# Designing a minibinder against a Chromatocurvus nucleotidyltransferase

This site posed a mixed chemical problem: a binder had to cover leucines and aromatic rings on a helical surface while accommodating the charged and polar groups among them and in a neighbouring loop. The target was the polymerase beta nucleotidyltransferase domain-containing protein of Chromatocurvus halotolerans. All structures and outcomes here were computed, and none was tested experimentally.

Target sequence: MAREYTRCPVWTDQLRIFTLKPSTREQIALSTQNANLSDDPAPLERLSGFLRDQPDVEFAVLVGSRADGSAIPCSDWDIALQLQRKENTYMGELARMETLRHEAATLLDTDPDRVDLISAPSAKLAMRDLIANHGIVLTDSTSLPWLHFLQRTWRDLEDYYWDDLYGS

Starting binder: MPDLPELARFEPETAFEAGQALDLFIEYQERNPGPPSPEARELAERLIEIIRREGIRAYIESRRRAR

Predicted starting complex, target first:
């Protein structure tokens, strides 16, 4: 049975929160929580824990509006990741990515259509820059695959900036 | 962990210093598989943060001066 998600909650839910007769401290907390709905850490913490437990996930990084603080409740979740190469089948990797996308959507309590998984090894340099320099690491920030990705990306950015400055 | 205790006492201030220390950390992890100690993990995260905070241009400039 297919699950259907509303794309974005209407303002009614936020107004319903204010119709409760809370104390002034509770109203301040509700207002703060409403301002931070897109930044609720519990779904991300669940996702981070799940991804850390996957032995074939070498690293995962949150990018995009949810990483840079510009997200709204209906914003997509953009997650870059690198899978351990256990096999040479392209279709096996795609199937694994699709499974992870659905698990992430469940853990984030959102529609799978709102979760985009980005293959870090296939990413262009501009996306690698975002992953390396502006992302929020969801997995072990000291794993060798992640540290090697940082080194490769910073080296490639050095070459790019050198060419941009001097026309190599 | 012969190199990590020395790195844990190092307080890098620049992207160049952080990059050098991070390169040593990576070489250590390549030779010593397994999770790093909490102190080594915190060191590596600090080194990355210094590089990211100063920005990629400052990192590139500091590396070119070292060459």
């Amino acid at each position: 049975m297919a699950r259907e998600y509303t794309r974005c909650p209407v303002w009614t839910d936020q107004l319903r929160i204010f119709t409760l007769k809370p104390s002034t401290r509770e109203q301040i907390a509700l207002s703060t929580q409403n301002a931070n709905l897109s930044d609720d850490p519990a779904p991300l913490e669940r996702l981070s824990g799940f991804l850390r437990d996957q032995p074939d996930v070498e690293f995962a990084v949150l990018v995009g509006s949810r990483a840079d603080g510009s997200a709204i409740p209906c914003s997509d979740w953009d997650i870059a990741l690198q899978l351990q190469r256990k096999e040479n089948t392209y279709m096996g990797e795609l199937a694994r990515m699709e499974t992870l996308r659905h698990e992430a959507a469940t853990l984030l309590d959102t529609d799978p259509d709102r979760v985009d998984l980005i293959s870090a090894p296939s990413a262009k340099l501009a996306m690698r820059d975002l992953i390396a320099n502006h992302g929020i690491v969801l997995t072990d920030s000291t794993s060798l695959p992640w540290l090697h990705f940082l080194q490769r990306t910073w080296r490639d950015l050095e070459d790019y900036y050198w060419d941009d400055l001097y026309g190599s | 962990m012969p190199d990590l205790p020395e790195l844990a006492r190092f307080e890098p201030e620049t992207a160049f210093e952080a990059g050098q220390a991070l390169d040593l950390f990576i070489e250590y992890q390549e030779r010593n598989p397994g999770p790093p100690s909490p102190e080594a993990r915190e060191l590596a995260e600090r080194l990355i943060e210094i590089i990211r905070r100063e920005g990629i241009r400052a990192y590139i400039e500091s590396r070119r001066r070292a060459r």

Residues numbered up to 67 belong to the binder, and higher numbers to the target. Each candidate was made from and compared with the parent sequence, the best design up to that point.

## 1. E30G + E45M + R64Q

Binder E30 lay against target L144 and hydrogen-bonded to H148, E45 hydrogen-bonded to S141, and R64 touched W162 and formed a salt bridge with E158. Predicted binding was much weaker. The binder moved and those polar bonds disappeared, a probable cost that new contacts from M45 to T142 and R57 to Y161 did not offset.

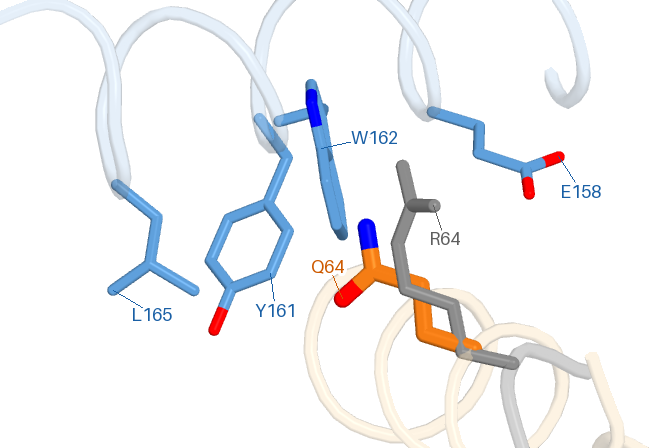
R64Q near target E158, Y161, W162 and L165, with the old side chain gray, the new one orange and the target blue. Only one of the repeated predictions is pictured each time, with dashes for its possible hydrogen bonds; only those that persist from model to model count as bonds in the text.

## 2. L22V + E45R

L22 rested on target W154, and E45 bonded to S141. The modelled interaction became far weaker. Both new residues only grazed those partners, and the R52–N133 hydrogen bond and R64–E158 salt bridge vanished. Valine may have been too short to cover the tryptophan.

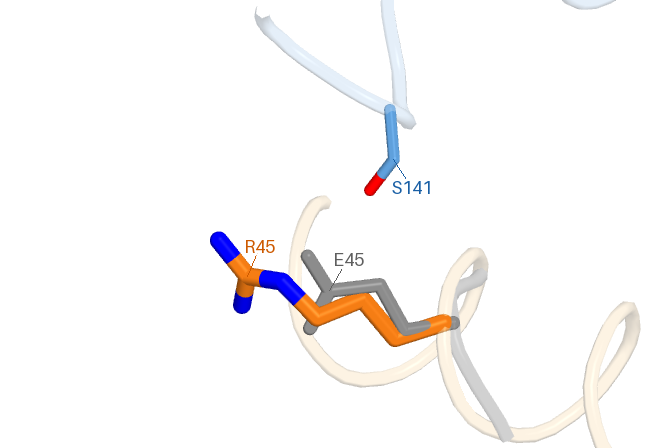
E45R beside target S141.

## 3. L22F + I60V

L22 touched target W154, while I60 lay against E158 and Y161. Predicted binding was stronger, and this candidate became the parent sequence. In a shifted arrangement, F22 spanned L147, L150, Q151 and W154, V60 added W162, and I48 reached W154. The broader hydrophobic coverage probably outweighed losing the R64–E158 salt bridge.

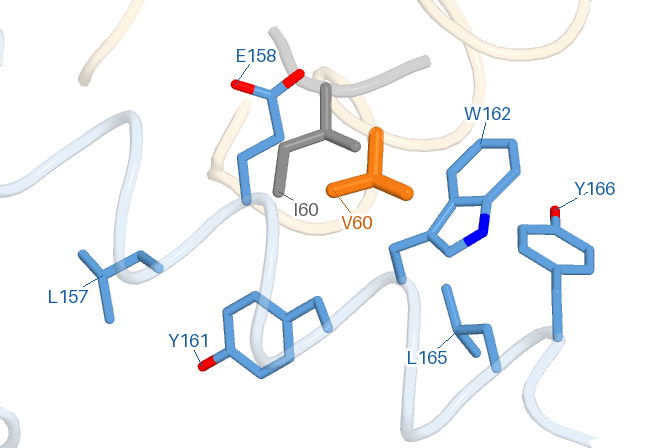
I60V among target E158, Y161 and W162.

## 4. D23Q + E30A + V60I

D23 bonded to target Q151 and paired with R155, E30 met L144 and H148, and V60 touched E158, Y161 and W162. These replacements greatly weakened the modelled interaction. Neutral Q23 lost the salt bridge and hydrogen bond, A30 could not bond to H148, and I60 missed W162. Any of these losses could have contributed.

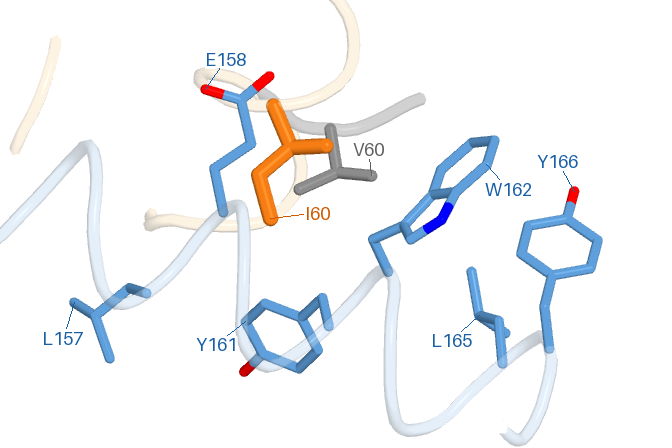
V60I among target E158, Y161 and W162.

## 5. D23A + R52A

D23 engaged target Q151 and R155, while R52 lay along N133 and hydrogen-bonded to the backbone of A132 and G135. Predicted binding came out far weaker. The alanines scarcely reached the target, and the binder repositioned, probably because polar anchors on separate helices had gone together.

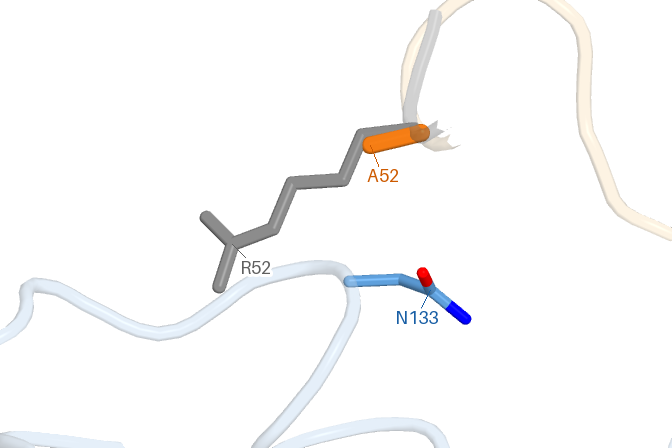
R52A near target N133, with the old binder overlaid on the new pose.

## 6. F25M + Q29E + R41M

F25 covered target L147, Q29 touched L144, and R41 paired with D140 and hydrogen-bonded to T142. The result was a much weaker modelled interaction. M25 and E29 only brushed their leucines. M41 still touched T142 but lacked arginine's charge and hydrogen-bond donors, so both hydrophobic and polar losses probably mattered.

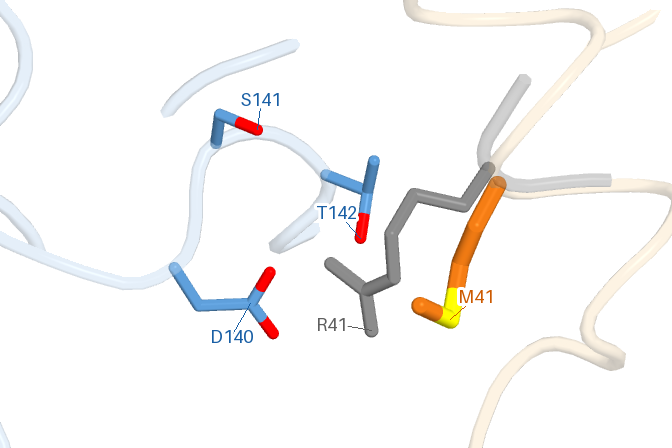
R41M beside target D140, S141 and T142.

## 7. I48F

I48 sat against target L150 and W154. With this replacement alone, predicted binding was much weaker. F48 kept only L150, and the E45–S141 hydrogen bond disappeared. The rigid ring apparently fitted this space less well than branched isoleucine.

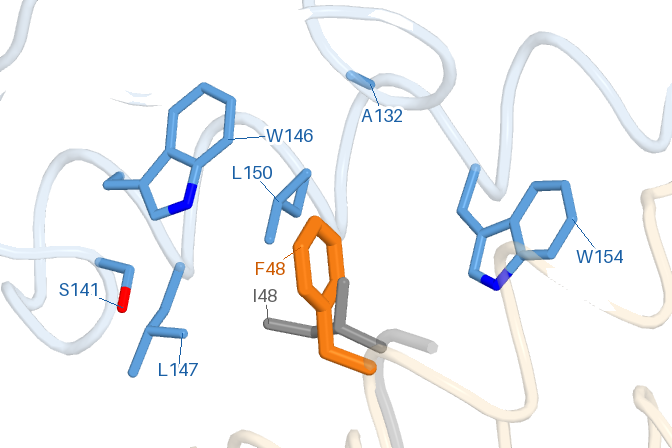
I48F near target S141, L150 and W154.

## 8. I26T + R57S

I26 lay against target L147 and Q151, while R57 skimmed Y161 and L165. The modelled interaction got weaker. T26 kept the same partners, and S57 touched Y161. Threonine's smaller hydrophobic surface may have contributed, as may R63 coming close to the similarly charged target R155.

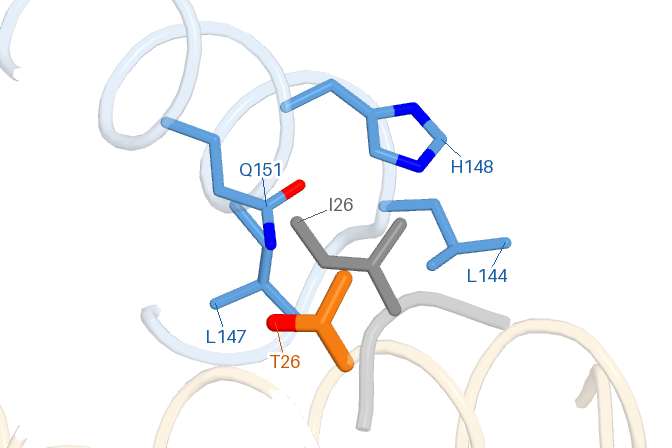
I26T near target L147 and Q151.

## 9. I26Q + R67Q

I26 contacted target L147 and Q151, whereas terminal R67 had no consistent partner. Predicted binding was far weaker, and the binder could not be placed reliably. New contacts were therefore unknown, but putting a polar amide at a hydrophobic contact seemed the likelier cause.

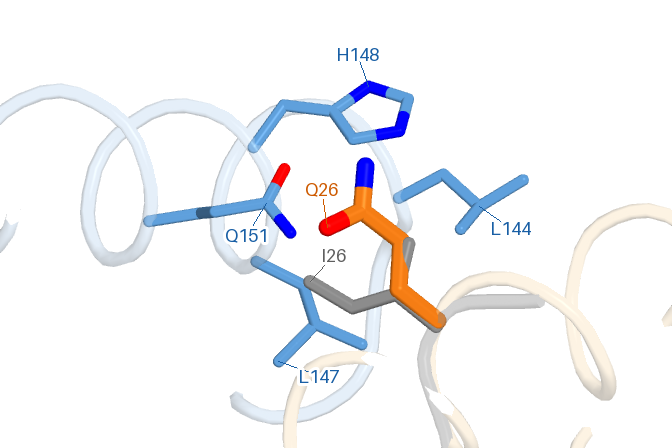
I26Q near target L147 and Q151, overlaid on the parent's pose.

## 10. Y59L

Y59 leaned on target E158. The modelled interaction was essentially unchanged, so the parent sequence was retained. L59 kept that contact, I56 gained E158, and V60 lost Y161. The aromatic ring and hydroxyl appeared dispensable.

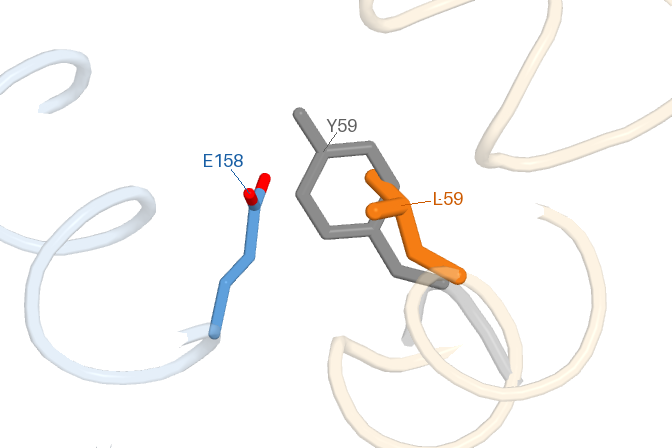
Y59L beside target E158.

## 11. I48L + I51V + R67E

I48 touched target L150 and W154, I51 touched W154, and R67 had no regular partner. Predicted binding became much weaker. L48 and V51 kept their partners, but the F22–Q151, E45–S141 and R52–N133 contacts were lost. Small shape changes around W154 may have disturbed the surrounding fit.

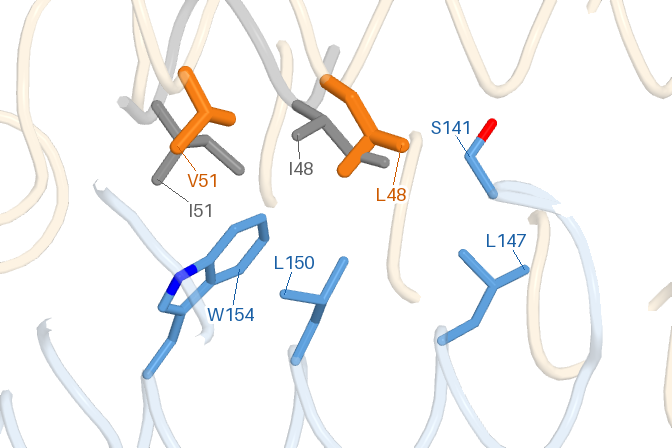
I48L + I51V near target L150 and W154.

## 12. Y59I

The parent's Y59 rested against target E158. This replacement strengthened the modelled interaction and was carried forward. I59 retained E158, I56 gained it, and Q29 drew away from L144. Leucine had given similar contacts with E158, so the contacts did not explain isoleucine's advantage.

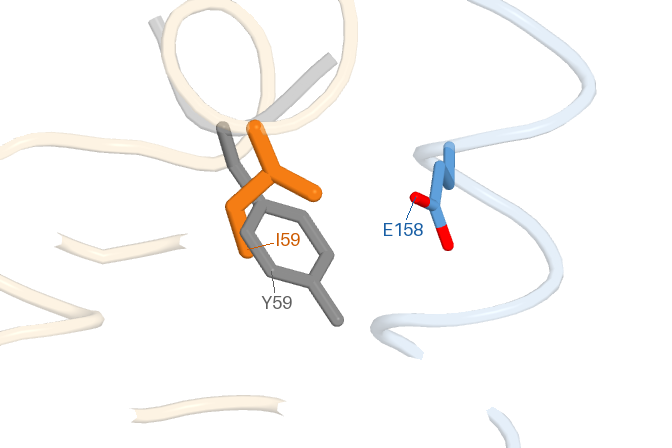
Y59I beside target E158.

## 13. I26M + R41I + R67K

I26 met target L147 and Q151, R41 bonded to D140 and T142, and R67 grazed W162. Predicted binding was much weaker, with no dependable arrangement of the complex. Isoleucine could not supply arginine's polar bonds, a plausible cause, although I26M could also have contributed.

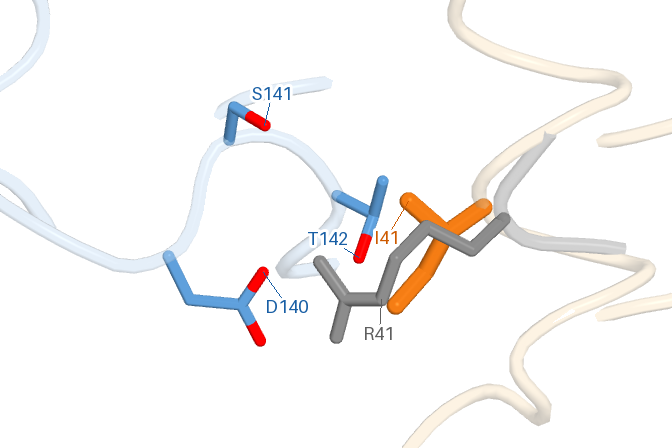
R41I near target D140 and T142, overlaid on the parent's pose.

## 14. P36N + R41S + V60L

P36 brushed target T142, R41 bonded to D140 and T142, and V60 contacted E158, Y161 and W162. The modelled interaction weakened. The binder shifted, L60 traded E158 for L165, and I56 lost W154. N36 hydrogen-bonded to T142, perhaps partly compensating for the bonds that short S41 no longer made.

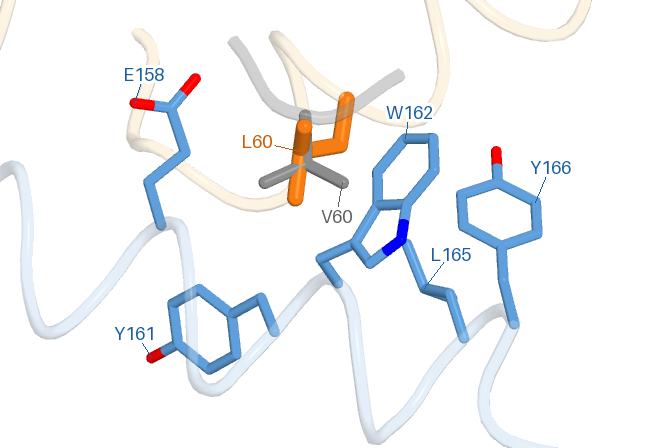
V60L among target E158, Y161, W162 and L165.

## 15. V60I

V60 sat among target E158, Y161 and W162. Restoring isoleucine gave weaker predicted binding. I60 kept the same partners, while R57 lost L165 and R64 gained a hydrogen bond to Y166. The extra carbon may have nudged the helix, and the result suggested that valine had contributed to candidate 3's gain.

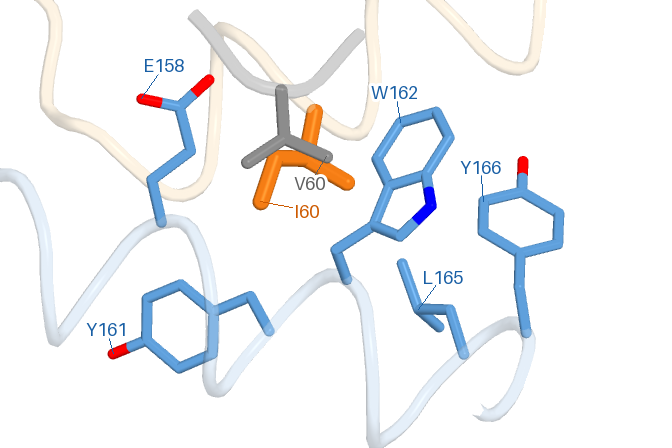
V60I near target E158, Y161, W162 and Y166.

## 16. E45L + I56P

E45 now only skimmed target S141 and T142, while I56 touched W154, L157, E158 and Y161. Predicted binding stayed about the same, and neither replacement was kept. L45 settled against T142, P56 retained only L157 and Y161, and R64 lost W162. Gains and losses may have cancelled.

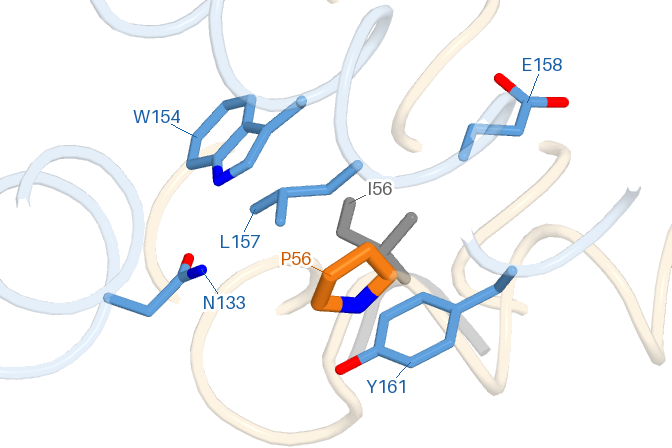
I56P near target W154, L157, E158 and Y161.

## 17. V60W + R64K

V60 touched target E158, Y161 and W162, and R64 lay against W162 and Y166. The modelled interaction was weaker. W60 reached L165 but left E158, K64 made only glancing contacts, and the R52–N133 hydrogen bond broke. Tryptophan's bulk probably contributed to the accompanying displacement of the binder.

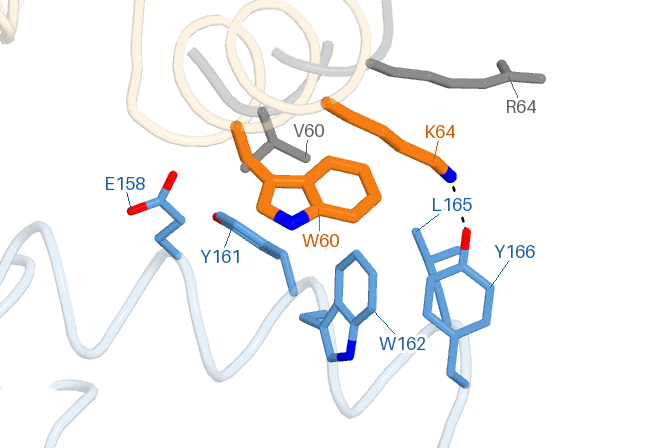
V60W + R64K near target Y161, W162, L165 and Y166, with the old binder overlaid on the new pose.

## 18. F22R + E45M + R57L

F22 covered target L147, L150, Q151 and W154, E45 grazed S141 and T142, and R57 touched L165. Predicted binding turned far weaker, and the binder's placement became uncertain. Introducing a charge into the largely hydrophobic patch around F22 was the most plausible cause, though it was not isolated.

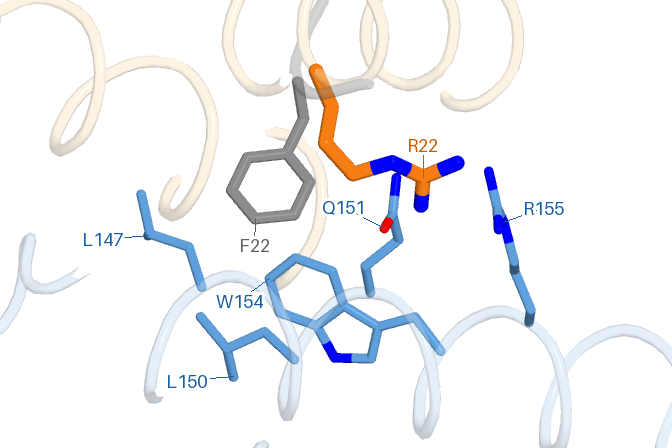
F22R near target L147, L150, Q151 and W154, overlaid on the parent's pose.

## 19. F10I + F25Y + Q29R

F10 had no stable target contact, F25 covered L147, and Q29 brushed L144. The modelled interaction got stronger, and all three replacements were kept. I10 remained uninvolved, Y25 preserved the L147 contact, and R29 hydrogen-bonded to the T142 backbone. A44 also gained T142, and R63 gained W162. Arginine's reach to the loop may have helped, but no replacement was tried alone.

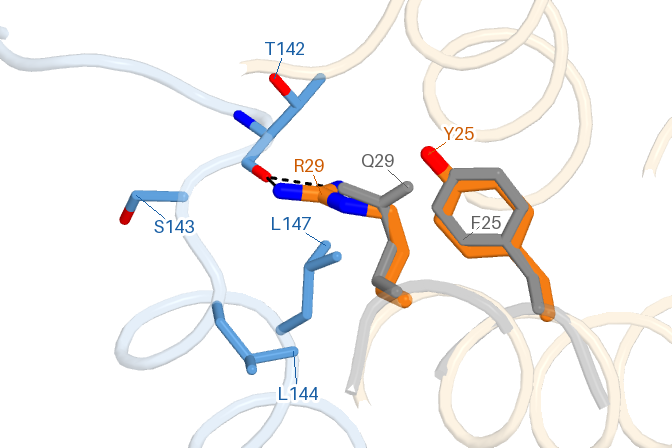
Q29R + F25Y near target T142, S143, L144 and L147.

## The resulting design

Candidate 19 was the best overall, carrying F10I + L22F + F25Y + Q29R + Y59I + I60V. Its interface was confidently modelled, and its predicted binding was much stronger than the starting binder's.

Final binder: MPDLPELARIEPETAFEAGQAFDLYIEYRERNPGPPSPEARELAERLIEIIRREGIRAIVESRRRAR

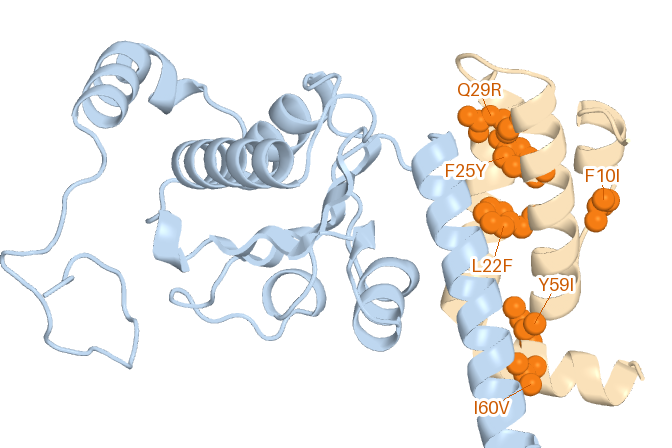
The final complex, with the target pale blue, the binder pale orange and side chains differing from the start as orange spheres.

## What the predictions favored

The predictions favored closely fitted hydrophobic side chains over target L147, L150 and W154: aromatic rings at binder positions 22 and 25, and isoleucines at 26, 48 and 51. Toward E158, Y161 and W162, they favored isoleucine at 59 and compact valine at 60.

Around this core, the favored design used acidic D23 for target Q151 and R155, and E30 for H148. Long, basic side chains served the rest: R41 for D140 and T142, R63 for E158, and R29 and R52 for backbone hydrogen bonds.

The predictions argued against a ring at 48, extra bulk at 60, polar or charged residues at 22 and 26, and removing the polar groups at 23, 30, 41 and 52. The evidence was most direct at 48, 59 and 60, where replacements were made singly.